# Side-chain swaps in a minibinder against ThiS

The target was the bacterial thiamine biosynthesis protein ThiS.

Target sequence: MKVVVNGQERKIDRSSTGLDLLRVLELDPRTVVVELNKEIVRRTALSETRLRDGDRIEIVHFVGGG

Starting binder: MRRELAELLRRLLDEAERRSSTFVEALVRFLRRGQRELRRLEGEARREFQRIYSFAQARASEIADRPGGDPDSEAREAIREIRREVRREFQ

Here is the predicted structure of the unmutated complex.
């Protein structure tokens, strides 16, 4: 399926979660804030949040976060 | 230089709120746009901008870490705190 991450199309597996996306991007969940379709995804919810075709995701990566 | 940075930060916040339907969207938009501006800034201007930007990132990170509550109310408060920090740093 295709999603838009930070304004760029990206192809991902159909059963991907928010956490799976971060793994593909090699990002630590503690160093980012994820917005899915204009809502912040709680870090504890990333593994349960299933992505859908056409989802819009904004990821803010913190420099120097822990 | 300081008045120009304060104006830039205010403009970024104002535009983020104007273009957004929620405070969460506004906060994330501010962070995304602020990150681009930070990459363009140099020297003292970059360091000063970075201080405000790091404060804003911390507020967003707290929202993402909280297990409950109302994210939009929290984002609204975060935006008010960021505006107050801009006033404090550049007055």
């Amino acid at each position: 399926m295709k999603v838009v991450v930070n304004g760029q199309e990206r192809k991902i597996d159909r059963s991907s979660t928010g956490l799976d996306l971060l793994r593909v991007l090699e990002l630590d969940p503690r160093t980012v804030v994820v917005e899915l379709n204009k809502e912040i995804v709680r870090r504890t919810a990333l593994s349960e949040t299933r992505l859908r075709d056409g989802d819009r995701i904004e990821i803010v990566h913190f420099v120097g976060g822990g | 230089m300081r008045r120009e940075l304060a104006e830039l930060l205010r403009r970024l916040l104002d535009e983020a709120e104007r273009r957004s339907s929620t405070f969460v969207e506004a906060l994330v938009r501010f962070l995304r746009r602020g990150q681009r501006e930070l990459r363009r800034l140099e020297g003292e201007a970059r360091r000063e901008f970075q201080r405000i930007y790091s404060f804003a990132q911390a507020r967003a990170s707290e929202i993402a870490d909280r297990p409950g509550g109302d994210p939009d109310s929290e984002a609204r408060e975060a935006i008010r705190e960021i505006r107050r920090e801009v006033r404090r740093e550049f007055q």

All structures and changes in binding described here are computed predictions, and none was measured.

## Helices 2 and 3 along the target's strands and tail

The first variant, V28E in binder helix 2, was expected to reduce affinity greatly. V28 had rested against target E35, and with glutamate there the complex could not be modelled reliably. Placing one carboxylate beside another, at a spot suited to a small nonpolar group, was a likely cause. The starting design remained the parent, meaning the best design so far.

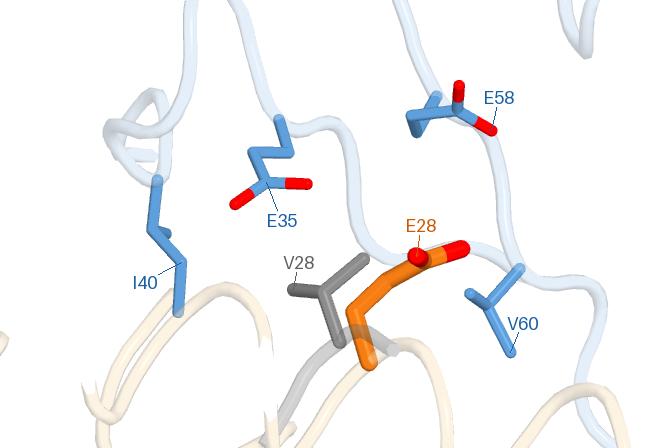
V28E near target E35, I40, E58 and V60, with the old side chain gray, the new one orange and target residues blue. Each close-up shows one of several predicted models, with close polar atoms joined by dashes; the text goes by what most predictions agree on, which may be fewer bonds.

Pairing S61R with A64L in helix 3 was strongly disfavored by the calculation. In the parent, S61 hydrogen-bonded to target R43 and touched target F62, while A64 lay against R43 and shared a backbone hydrogen bond with it. The variant had no dependable binding mode and was dropped. Two larger side chains may have crowded this close approach, though their effects could not be separated.

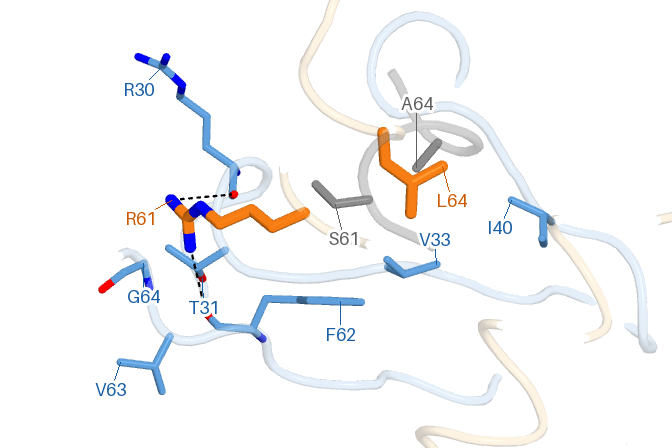
S61R and A64L among target R30, T31, V33, I40 and F62.

With Q50F in helix 3 and D72R in helix 4, predicted binding was stronger. Neither original residue had a consistent contact with the target. F50 now lay against V63 in the target's C-terminal tail, and R72 formed a salt bridge with target E39. Both made chemical sense, one covering a nonpolar side chain and the other offering an acid the opposite charge, but neither was tested alone. Both were carried forward.

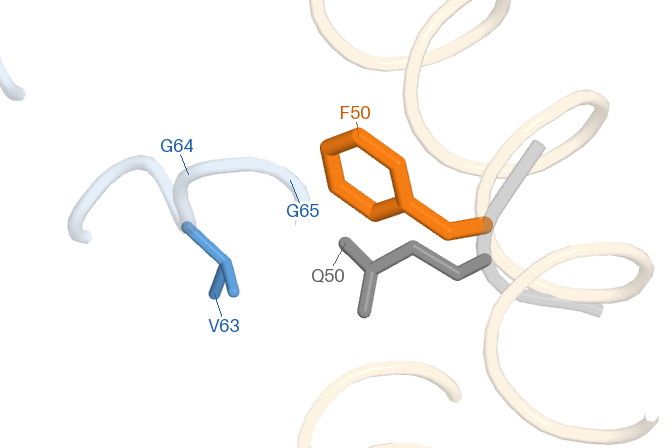
Q50F beside target V63, G64 and G65.

S61R alone on this new parent left predicted binding essentially unchanged. The arginine gave up serine's hydrogen bonds to target R43, kept the contact with target F62 and reached the backbone of target R30. Binder A64 also lost its packing against R43. The gains and losses may have offset each other, and the swap was not kept.

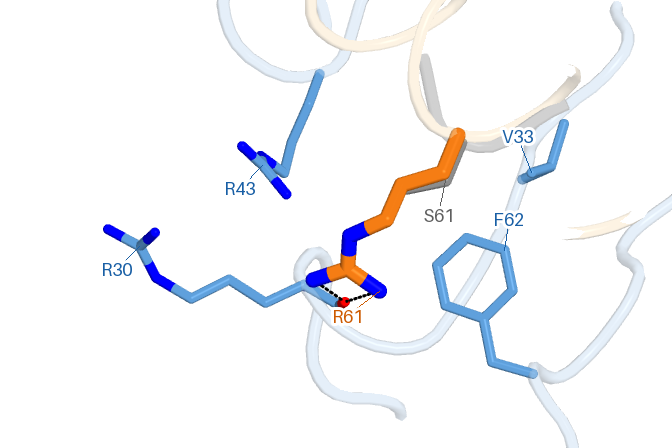
S61R with target R30, V33, R43 and F62.

The calculation neither favored nor disfavored Q35L in helix 2 combined with S61Y. Q35 had hydrogen-bonded to the backbone of target H61 and leaned on target V63, whereas leucine only grazed V63. Y61 spread over target T31, V32, V33 and F62 and bonded to the backbones of T31 and F62, but the serine's bonds to target R43 and A64's packing on it disappeared. A wider footprint at one position may have paid for losses at the other, and the parent stayed.

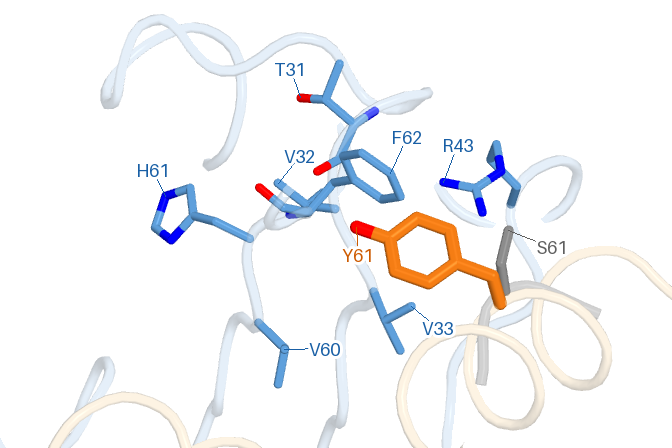
S61Y near target T31, V32, V33, R43 and F62.

## Around target I40

V24S in helix 2 was expected to enhance affinity. Serine touched target E39 and I40 just as valine had, and the differences appeared nearby: binder V28 gained contact with I40, and binder R72 packed against E39. A smaller side chain probably let these neighbors settle closer to the target loop. This variant became the parent.

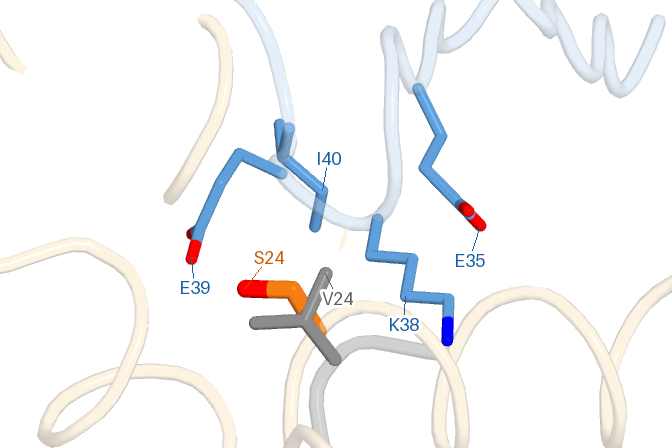
V24S facing target E35, K38, E39 and I40.

For A60Y in helix 3 together with P71V in helix 4, predicted binding was improved. A60 had scarcely reached target V33, but tyrosine covered target V33, I40 and F62 and hydrogen-bonded to the backbone of V34. V71 kept proline's contact with target R42 and added I40.

Elsewhere, binder S24 gained a bond to the I40 backbone, and binder V28 and L38 met target V33 and V63, respectively. Binder S21 and T22 lost their bonds to target K38, and binder L31 left target V60. Filling a hydrophobic patch with a ring that could also satisfy a backbone polar group was a plausible explanation, although the swaps were not separated. Both entered the parent.

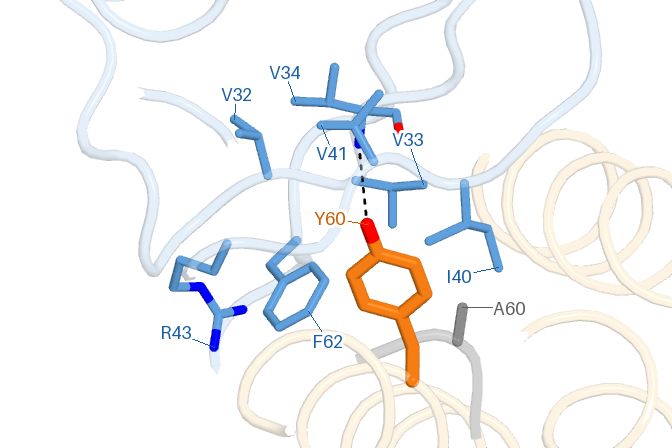
A60Y among target V33, V34, I40 and F62.

## The end of helix 3 and target R43

A variant carrying E25A in helix 2 and A64L was expected to be a much weaker binder. In the parent, E25 lay along target K38, and A64 sat against target R43 with backbone hydrogen bonds to both R43 and T44. No trustworthy complex emerged, so there were no new contacts to show which swap mattered. Neither was retained.

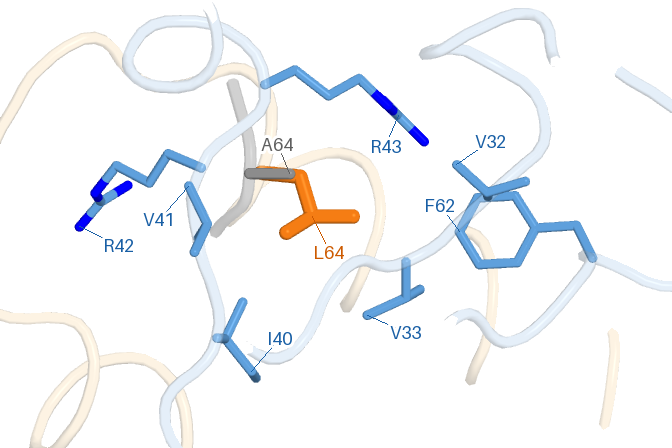
A64L near target V33, I40, R42, R43 and F62.

S61R was then tried alone on the current parent, and predicted binding was far weaker. Here serine only brushed target R43 and F62. Arginine again touched F62 and bonded to the backbone of target R30, but binder A64 lost its packing on R43 and its backbone bond to target T44, and binder F50 left target G64.

The same swap had been neutral earlier, so its cost depended on the surrounding design. Perhaps the parent containing S24, Y60 and V71 had a closer fit that left less freedom to accommodate a long side chain. Serine stayed.

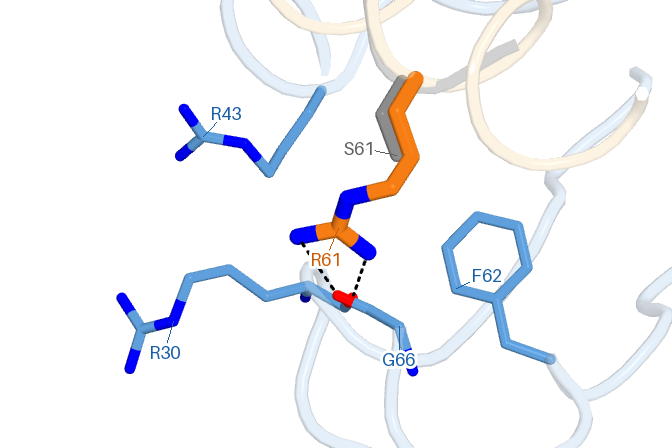
S61R beside target R30, R43, F62 and G66.

Combining S61R and A64L on this parent was expected to reduce affinity sharply. R61 touched target F62 but brought its positive charge close to target R43. L64 reached target V33 and F62 and kept the backbone bond to R43, while losing the one to T44. Binder S24 lost its bond to target I40, and binder V28 came away from V33 and I40, suggesting that the extra bulk had shifted helix 2 as well. The pair was discarded.

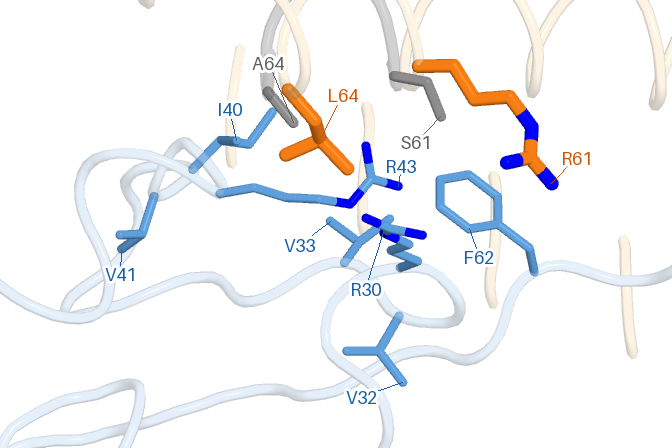
A64L and S61R with target R30, V33, I40, R43 and F62.

E48L in helix 3 plus A64L was heavily disfavored by the calculation. Position 48 had no lasting target contact with either side chain. L64 added contact with target V33, but the bond to target T44 was again missing, as were the S24 bond to target I40 and V28's packing on V33 and I40. The repeated pattern suggested that leucine acted as a wedge, though an indirect effect of E48L could not be excluded. The parent was retained.

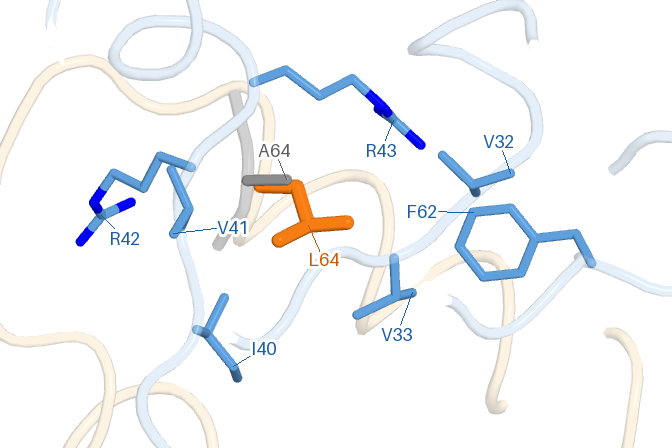
A64L facing target V32, V33, I40 and R43.

## The flanks of the interface and target R42

With S24V and F50Q, which restored two starting residues, predicted binding was greatly reduced. Valine touched target E39 and I40 but had no hydroxyl to bond to the I40 backbone. Glutamine made no stable contact where F50 had covered target V63, G64 and G65, and binder Y53 and Q57 lost interactions with V63 too. This agreed with the earlier gains without showing how the loss was shared, and S24 and F50 were kept.

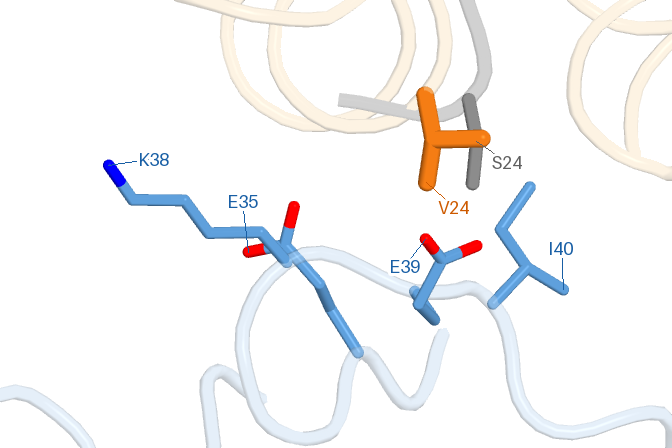
S24V next to target E35, K38, E39 and I40.

The single swap E74F in helix 4 gave what was expected to be a far weaker binder. Glutamate had formed a salt bridge with target R42, which phenylalanine hardly touched. The binder also lost hydrogen bonds from I63 to R42, from S24 to target I40 and from A64 to target T44. New bonds from binder T22 and R32 apparently did not compensate, so the charge pair probably helped hold this target loop in place. E74 stayed.

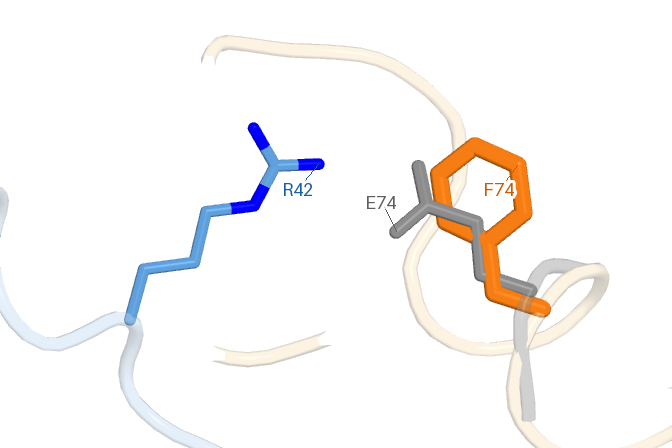
E74F beside target R42.

A64L with R66S, in the loop after helix 3, was strongly disfavored by the calculation. R66 had been near the like charge of target R42, and its backbone bonded to target T44. Any relief of that repulsion did not rescue a variant that also enlarged A64, and no reliable complex was obtained to explain the result further. Both swaps were left behind.

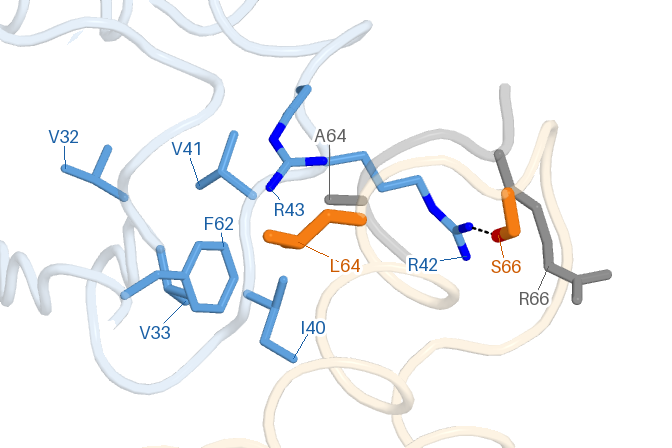
A64L and R66S near target V33, I40, R42 and R43.

When R66S was paired with S61R, predicted binding was much weaker. S66 removed the like charge and bonded through its backbone to target R42, while R61 lay against target F62. However, the bonds from binder positions 64 and 66 to target T44 were gone, along with A64's packing on target R43. This resembled S61R alone, so the effect of R66S remained unclear, and the variant was not adopted.

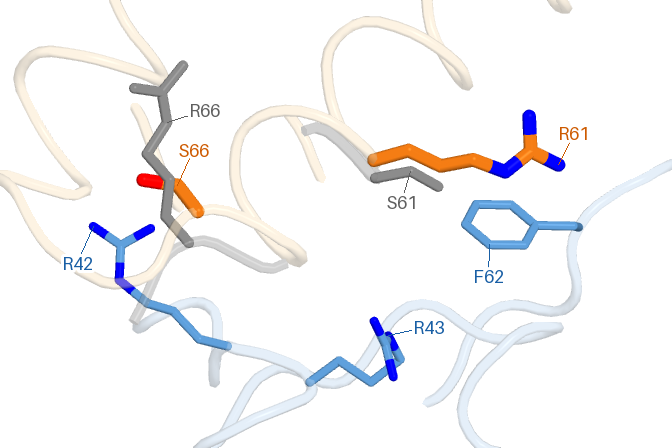
R66S and S61R with target R42, R43 and F62.

M1L at the binder's N-terminus, together with S61R, was expected to reduce affinity substantially. Residue 1 had no regular contact with the target before or after. R61 reached target F62 and the R30 backbone, while binder A64 again lost its R43 packing and T44 bond, and binder S24 lost its bond to target I40. Arginine was the likelier cause, given its result alone on this parent, and neither swap was kept.

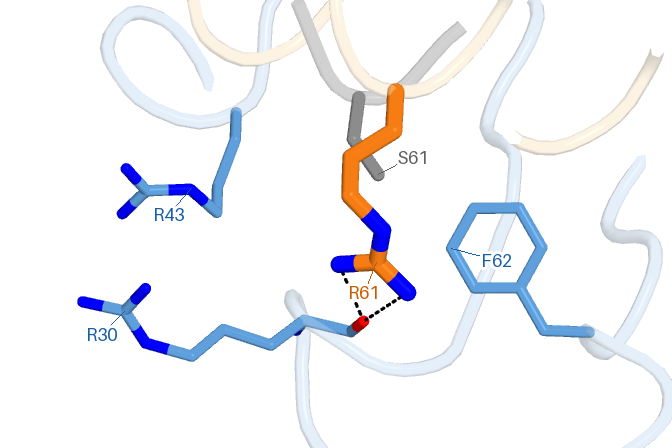
S61R near target R30, R43 and F62.

For E25A combined with S61R, predicted binding was markedly reduced. Alanine still touched target K38, though it lacked glutamate's complementary charge, and R61 rested on target F62. Binder A64 lost its packing on target R43, and target I40 lost both the S24 hydrogen bond and its contact with V28. S61R could have accounted for a drop this large, leaving the cost of E25A unknown. The parent stood.

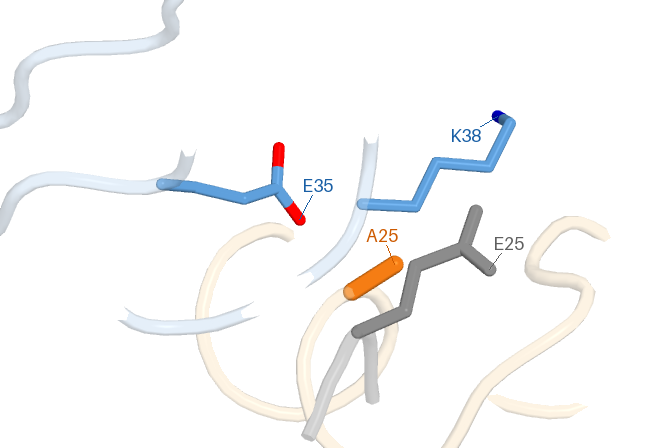
E25A beside target E35 and K38.

## The interface as a whole

The best design carried V24S, Q50F, A60Y, P71V and D72R. It was expected to be a much stronger binder than the starting design, and its interface was predicted with confidence.

Final binder: MRRELAELLRRLLDEAERRSSTFSEALVRFLRRGQRELRRLEGEARREFFRIYSFAQARYSEIADRPGGDVRSEAREAIREIRREVRREFQ

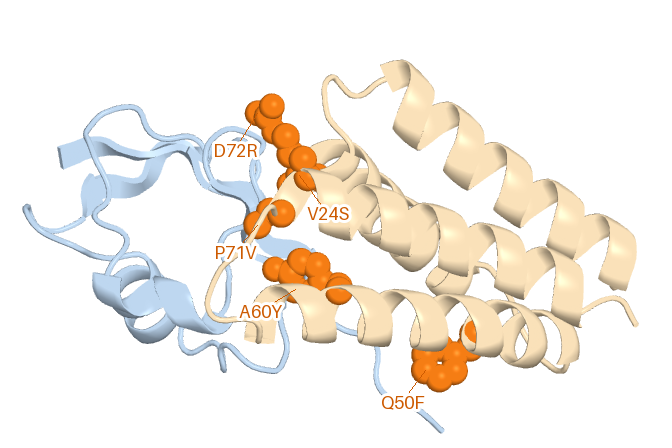
The final complex, with the target pale blue, the binder pale orange and the side chains that differ from the start shown as orange spheres.

The predictions favored covering two nonpolar areas of ThiS. Binder Y60, supported by the valines at 28 and 71, covered the patch formed by target V33, I40 and F62. Binder F50, L38 and Y53 gathered around target V63 in the tail. Both aromatic swaps arrived with a partner, so their individual value was inferred from contacts. A small polar serine was favored over valine at 24, and it joined Q35, Q57 and Y60 in bonding to the target's backbone.

Around these areas, the favored design matched charges: binder R72 with target E39, E74 with target R42, D65 with target R43, and R32 with target E58. It also kept small residues at binder positions 61 and 64, where helix 3 approached the backbone of target R43 and T44.

The calculations argued against an acid at 28 and against trading the acid at 74 for an aromatic ring. Every variant containing leucine at 64 was strongly disfavored, and arginine at 61 was neutral at best. Added bulk was favored where it appeared to fill open space, and disfavored where it appeared to loosen the binder's hold on the target loop from I40 to T44.